Engineer: The target is L-threonylcarbamoyladenylate synthase from Chitinophagaceae.

Target sequence: MYFEEDIAACVETLKNGGTILYPTDTIWGLGCDATNEAAVQKIFRIKKRNEAKSMIIFLPEEKDILRYVNDPNPTVFDFIKESARPVTVIYDNAKNLAPGVINSDGSVGIRIPRDKFCQTLLRALGKPIVSTSSNISGYPPPGVFSDIDNAIVSKVDYVVRYRQDENVPGVPSTVVKSNNDHTYTIIRP

Starting binder: AKKFLEYESKYISIAVFELNNKDGSKSYVLFFLKKEDEDNYEVEYIEDEEEAKKLFNEYKEKYGN

Structure prediction before any mutation:
């Protein structure tokens, strides 16, 4: 199934401050332009606003991290490259992002997605995209599209058609904290 | 978004999408659709809006009469 129509619809939606529901290299994500605070607030309302801690951003390449993090520690990159599973890294000193995606301690979670859909979308948009799980706060994240609560599906501005019929549940990423002393801590393997 | 020009050969198709911005202006995204075999193809984004507009106009004149 081809996805260029989905990418174009997503880019139009995101550029105009809307929200999307889209497949990733882990589970389906709920997203918006990560530099647009009003759009981030829409995500909070859809999820019932207690989900700020589970929110990350997607970037297409490691070099793009320099746009959104001051002086990132590079030692975690070898771990990412060697990991068979997708990796989310929490970096201190976030910048140039909507306040709502930055944690209270100034940190931000970042993943470089491995799938072609997200890579094409990120490059076509040219901005970081929010990714958060597609569940209402307090419920388990769905592993497949068919398990996503209609309350979520009905509230997003665009729902991607590509991969809706997949039955193999996705698995969340590994999570790593990048430390200021050039080490890293595995938060979730 | 409106899909416009599609150039087709055995291995390549081009799709151009016109996007409506909030301020009333237009943006364009262009994709090469590369066939891996008869039933599958790969999508690649083309970032140059001027080349997208050029290809759109060339194909519109060829097929849009």
């Amino acid at each position: 199934m081809y996805f260029e129509e989905d990418i174009a619809a997503c880019v139009e939606t995101l550029k105009n401050g809307g929200t999307i529901l889209y497949p990733t290299d882990t589970i389906w994500g709920l997203g918006c332009d990560a530099t647009n605070e009003a759009a981030v607030q829409k995500i909070f309302r859809i999820k019932k606003r207690n989900e700020a801690k589970s929110m990350i951003i997607f970037l297409p390449e490691e070099k793009d991290i320099l746009r959104y993090v001051n002086d990132p520690n590079p030692t975690v990159f070898d771990f990412i490259k060697e990991s068979a599973r997708p990796v989310t890294v929490i970096y201190d000193n976030a910048k140039n992002l909507a306040p709502g995606v930055i944690n209270s301690d100034g940190s931000v979670g970042i993943r470089i997605p491995r799938d072609k859909f997200c890579q094409t979308l990120l490059r076509a948009l040219g901005k970081p995209i929010v990714s958060t799980s597609s569940n209402i706060s307090g419920y388990p994240p769905p592993g497949v599209f068919s398990d996503i609560d209609n309350a979520i599906v009905s509230k997003v501005d665009y729902v991607v058609r590509y991969r809706q019929d997949e039955n193999v549940p996705g698995v969340p990423s590994t999570v790593v904290k990048s430390n200021n002393d050039h080490t890293y801590t595995i938060i979730r393997p | 978004a409106k899909k416009f020009l599609e150039y087709e050969s055995k291995y390549i198709s081009i799709a151009v999408f016109e996007l409506n911005n909030k301020d009333g202006s237009k943006s364009y995204v262009l994709f090469f659709l590369k066939k891996e075999d008869e039933d599958n193809y790969e999508v690649e984004y083309i970032e140059d809006e001027e080349e997208a507009k050029k290809l759109f106009n060339e194909y519109k004149e060829k097929y849009g009469n």

Analyst: Every structure and binding outcome here is computed, not measured.

Engineer: In the model, does the binder mutant Asp39Trp/Val43Glu tighten or loosen the complex?

Analyst: It loosens the modelled complex. Trp39 reaches target Phe3 and Lys116, while position 43 leaves target Phe3 and Glu4 for Ala124 and a salt bridge with Arg123. The binder shifts and its Lys3 loses a salt bridge to target Glu4, so the gains may not repay the losses.

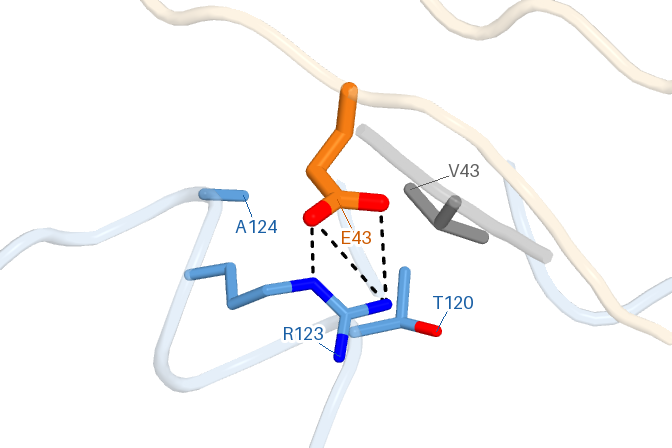
Val43Glu near target Thr120, Arg123 and Ala124, with the old binder laid onto the new pose (old side chain gray, new orange, target blue). The close-ups each come from a single predicted structure, whose polar contacts are dashed; the text follows the consensus of the predictions, so the two can differ.

Engineer: Summarise the binding consequence of Phe17Asn/Asn40Tyr.

Analyst: Greatly reduced predicted binding, with no reliable placement. Phe17 lies against Glu4, Glu5 and Ala8 of a target helix, which small, polar asparagine probably covers poorly. Asn40 only grazes target Tyr2, though its replacement could also matter.

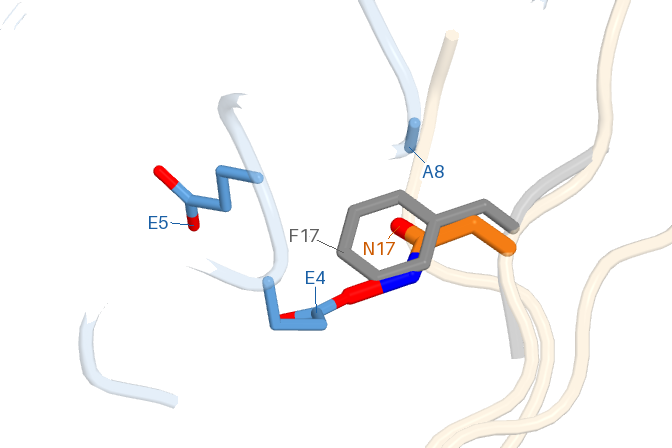
Phe17Asn beside target Glu4, Glu5 and Ala8.

Engineer: Will the target be bound less tightly after Phe17Leu/Lys22Tyr?

Analyst: Yes, far less tightly in the prediction, which finds no convincing pose. Leucine stays hydrophobic but lacks the broad ring. The mutant also replaces Lys22, which rests against target Asn16 and hydrogen-bonds to it. Either loss could be responsible.

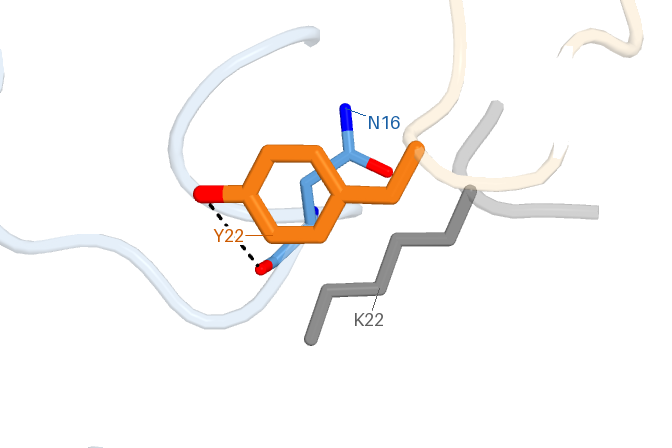
Lys22Tyr beside target Asn16.

Engineer: Tell me if Phe17Glu/Tyr41Leu compromises binding.

Analyst: Yes, predicted binding is severely compromised, leaving the pose uncertain. Glu17 would put negative charge near target Glu4 and Glu5. Leu41 also lacks the hydroxyl of Tyr41, which hydrogen-bonds to target Glu4 and sits against Tyr2.

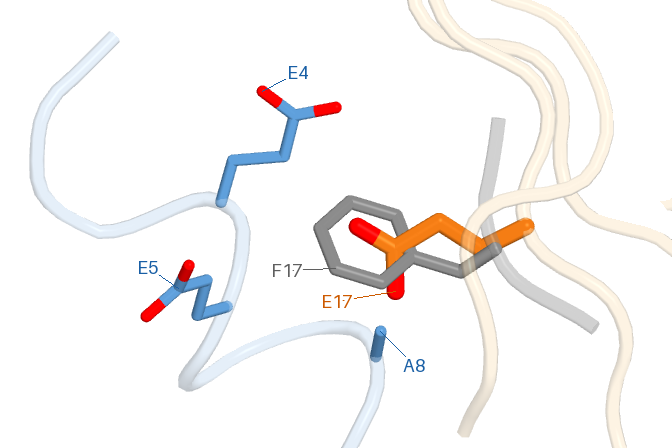
Phe17Glu beside target Glu4, Glu5 and Ala8.

Engineer: How does Phe31Asn/Val43Ile alter recognition of the target?

Analyst: Predicted recognition worsens sharply, and no dependable pose emerges. Phe31 covers target Glu4, Ile7 and Thr120. Losing that ring seems more disruptive than adding one carbon at position 43, beside target Phe3 and Glu4, but the effects aren't separated.

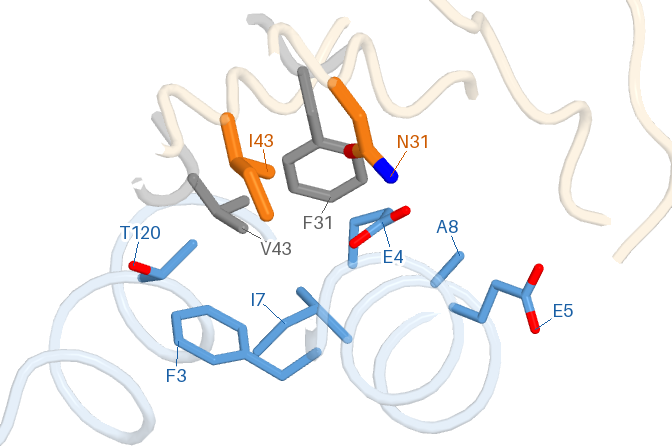
Val43Ile and Phe31Asn laid onto the earlier pose, near target Phe3, Glu4, Ile7 and Thr120.

Engineer: Evaluate Ala1Pro/Lys35His: better binder, worse or equivalent?

Analyst: A much better predicted binder, and it becomes the parent sequence. Ala1 touches target Ala8 and makes a backbone hydrogen bond to Glu12. Pro1 instead nestles against Ala8, Ala9 and Glu12, where its compact ring may suit the small alanines. Position 35 has no steady contact either way, yet I can't credit proline alone.

The pose also shifts. Binder Val29 gains target Val11, Tyr41 gains Met1 and Phe3, and Val43 now meets Thr120, Arg123 and Ala124. Some contacts go, including the salt bridge from binder Lys3.

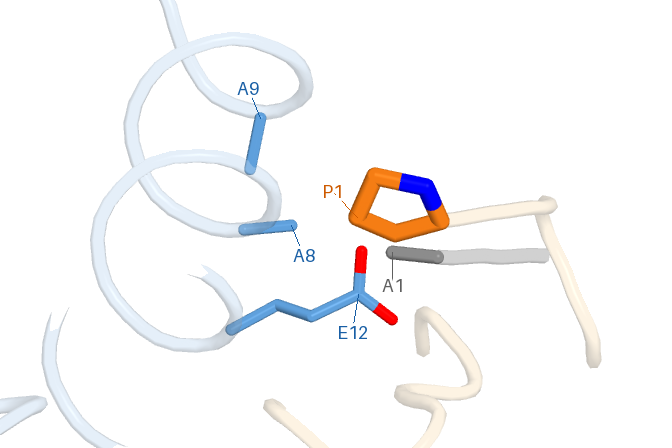
Ala1Pro beside target Ala8, Ala9 and Glu12.

Engineer: Does Pro1Tyr/Val43Tyr tighten or loosen the modelled complex?

Analyst: It loosens it greatly against the new parent sequence, with no trustworthy pose. Both compact residues lie against target helices, Pro1 at Ala8 and Ala9, and Val43 at Thr120 and Ala124. Tyrosine may be too bulky for one or both sites.

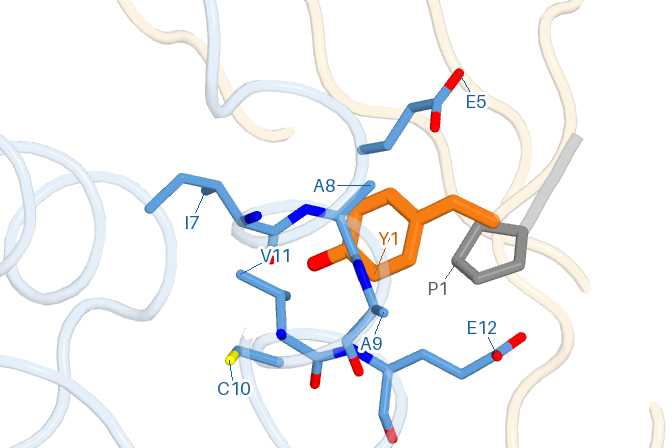
Pro1Tyr laid onto the earlier pose, near target Ala8, Ala9 and Glu12.

Engineer: What is the binding consequence of Asn21Pro/Lys22Ser?

Analyst: Greatly reduced predicted binding. Pro21, like Asn21, only brushes target Asn16. Ser22 keeps the backbone hydrogen bond to Asn16 but loses lysine's packing and second hydrogen bond. Binder Asn20 loses its bond to Asn16 too, and Val29 leaves target Val11. Proline may distort the strand's end, and serine may be too short. New hydrogen bonds from binder Tyr41 apparently don't compensate.

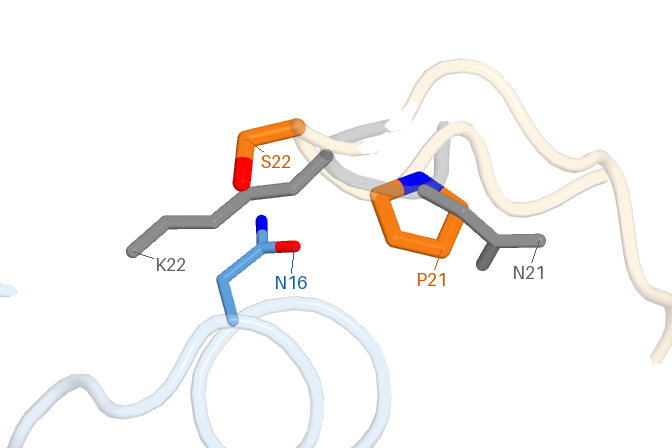
Lys22Ser and Asn21Pro beside target Asn16.

Engineer: Will the target be held less tightly after Phe31Tyr/Asp39Ile?

Analyst: Yes, far less tightly, the model suggests, and it can't settle on a pose. Phe31 rests on target Glu4 and Ile7, where an added hydroxyl may be hard to bury. Asp39 bonds to target Lys116 through the backbone, and branched isoleucine could reshape that binder loop.

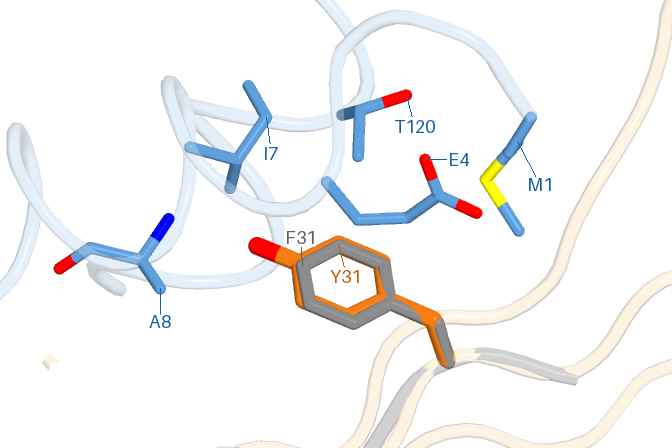
Phe31Tyr laid onto the earlier pose, near target Glu4, Ile7 and Thr120.

Engineer: Tell me whether Asn21Tyr/Phe32Met compromises binding.

Analyst: Yes, predicted binding is compromised. Tyr21 lies against target Lys15 and Asn16, where asparagine scarcely reaches, but binder Val29 loses target Val11. Position 32 has no lasting target contact before or after, so methionine might act through the binder's fold. The contacts leave the cause unclear.

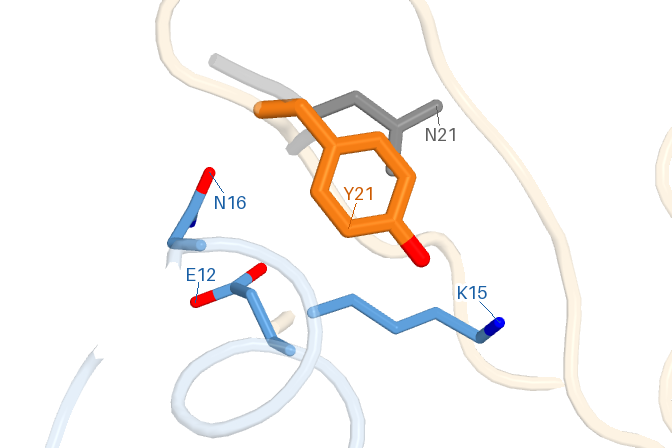
Asn21Tyr beside target Glu12, Lys15 and Asn16.

Engineer: How does Phe17Leu/Phe31Met alter recognition?

Analyst: Modelled recognition becomes much worse, with no credible placement. Together these rings cover target Glu4, Glu5, Ile7 and Ala8. Both replacements are hydrophobic, which suggests that flat shape or size matters at one or both positions.

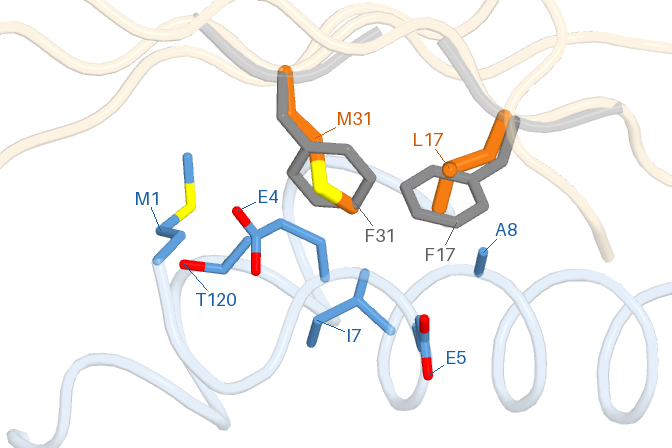
Phe31Met and Phe17Leu laid onto the earlier pose, near target Glu4, Glu5, Ile7 and Ala8.

Engineer: Evaluate Pro1Asp/Phe31Asn: better, worse or equivalent?

Analyst: A much worse predicted binder, in a different pose. Asp1 leaves target Ala8, Ala9 and Glu12 and hydrogen-bonds to Asn180, close to the like-charged Asp92. Position 31 trades target Glu4 and Ile7 for Ile187. The polar replacements probably no longer hold the original helix.

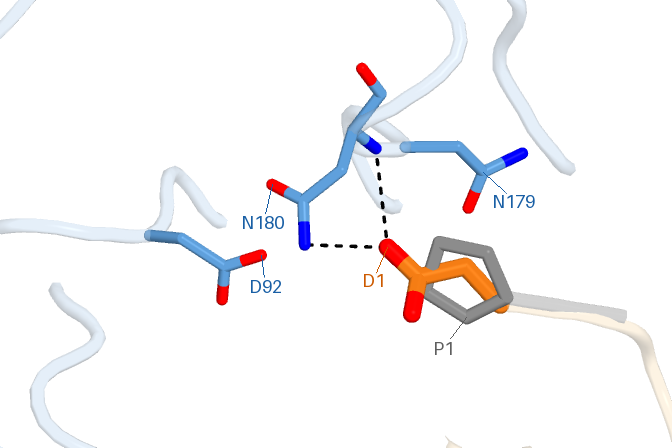
Pro1Asp near target Asp92, Asn179 and Asn180, with the old binder laid onto the new pose.

Engineer: Does Leu19Gln/Lys22Asn tighten or loosen the complex?

Analyst: It loosens the computed complex greatly, and the pose becomes unreliable. Leu19 covers target Ala8, Val11 and Glu12, a largely nonpolar patch that probably suits glutamine poorly. Asn22 also lacks lysine's reach along target Asn16.

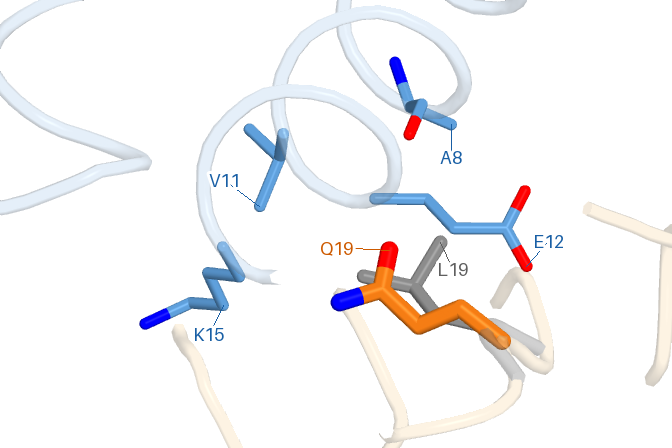
Leu19Gln beside target Ala8, Val11, Glu12 and Lys15.

Engineer: Summarise what Glu38Arg/Tyr41Met does to binding.

Analyst: Predicted binding is enhanced, and this becomes the parent sequence. Met41 keeps tyrosine's contacts with target Met1 and Phe3, gives up packing and a hydrogen bond at Thr120, and adds Glu4. Arg38 just brushes target Met1, whereas Glu38 has no steady contact. Flexible methionine may fit better, or the charge reversal may help near this acidic helix.

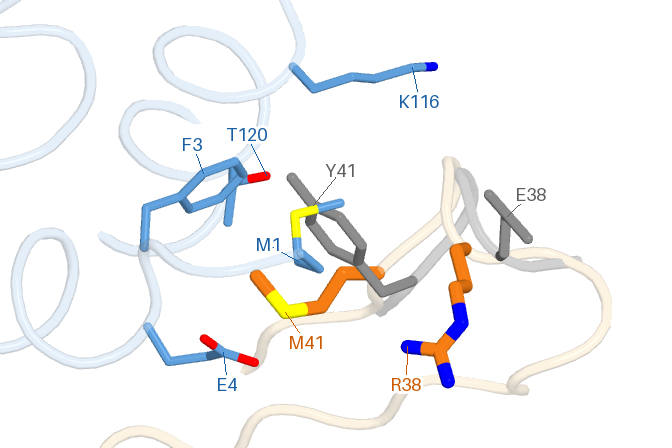
Tyr41Met and Glu38Arg near target Met1, Phe3, Glu4, Lys116 and Thr120.

Engineer: Will the target be bound less tightly after Asp39Glu/Tyr45Phe?

Analyst: No, about equally tightly in the prediction, so the parent sequence stays. Glu39 keeps the backbone hydrogen bond to target Lys116, and Phe45 keeps tyrosine's contacts with target Val11 and Lys15. Binder Met41 loses target Met1 at little apparent cost.

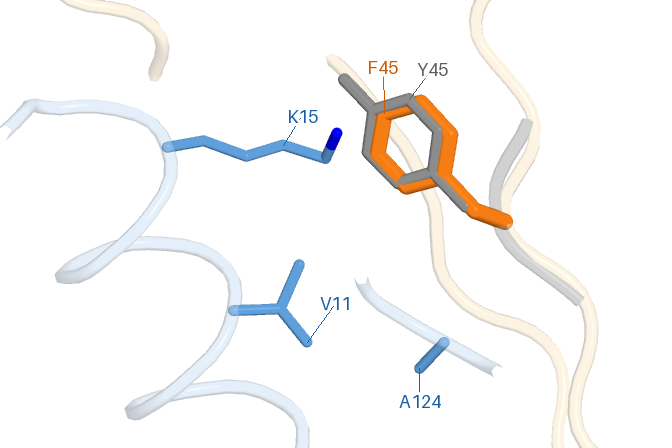
Tyr45Phe near target Val11, Lys15 and Ala124.

Engineer: Tell me if Leu33Arg/Tyr45Phe compromises binding.

Analyst: No, predicted binding is essentially intact, and the parent sequence stays. Arg33 touches target Met1 as leucine does. Phe45 again meets target Val11 and Lys15, suggesting the hydroxyl is dispensable, although binder Val29 loses Val11.

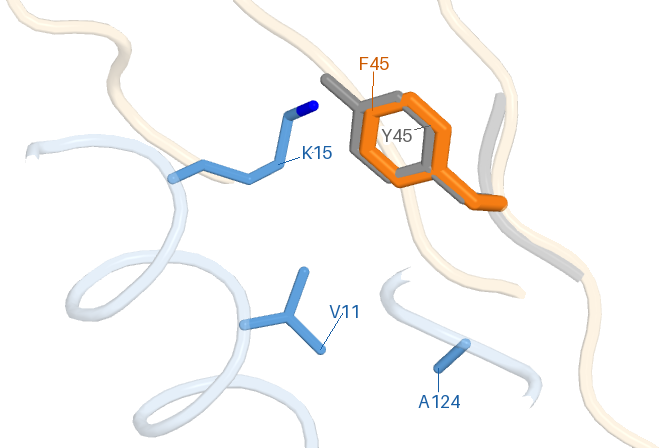
Tyr45Phe beside target Val11, Lys15 and Ala124.

Engineer: Which design is best overall?

Analyst: The one carrying Ala1Pro/Lys35His/Glu38Arg/Tyr41Met. It has a confidently modelled interface and is predicted to bind far better than the start.

Final binder: PKKFLEYESKYISIAVFELNNKDGSKSYVLFFLKHEDRDNMEVEYIEDEEEAKKLFNEYKEKYGN

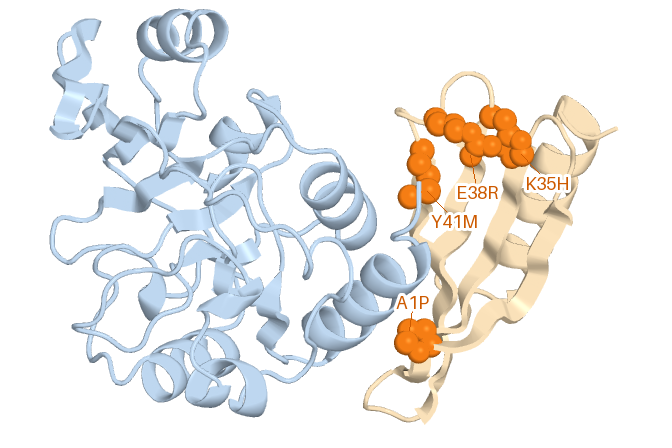
The final complex, with the target pale blue, the binder pale orange and side chains that differ from the start as orange spheres.

Engineer: What does this target want from a binder?

Analyst: The predictions favor a hydrophobic sheet laid across the target helix from Glu4 to Asn16. On the binder, that means phenylalanines at 17 and 31, nonpolar Leu19 and Val29, and compact Pro1 against the target's alanines. Asn20 and the long Lys22 supply hydrogen bonds at target Asn16. Flexible Met41 covers target Met1 and Phe3, small Val43 meets the helix bearing Thr120, and position 45 accepts either tyrosine or phenylalanine.

They disfavor replacing the central rings, even with other hydrophobic residues, putting polar groups at 19, shortening Lys22, or adding bulk or negative charge at 1 and 43. Since the mutations come in pairs, each of these preferences is an inference.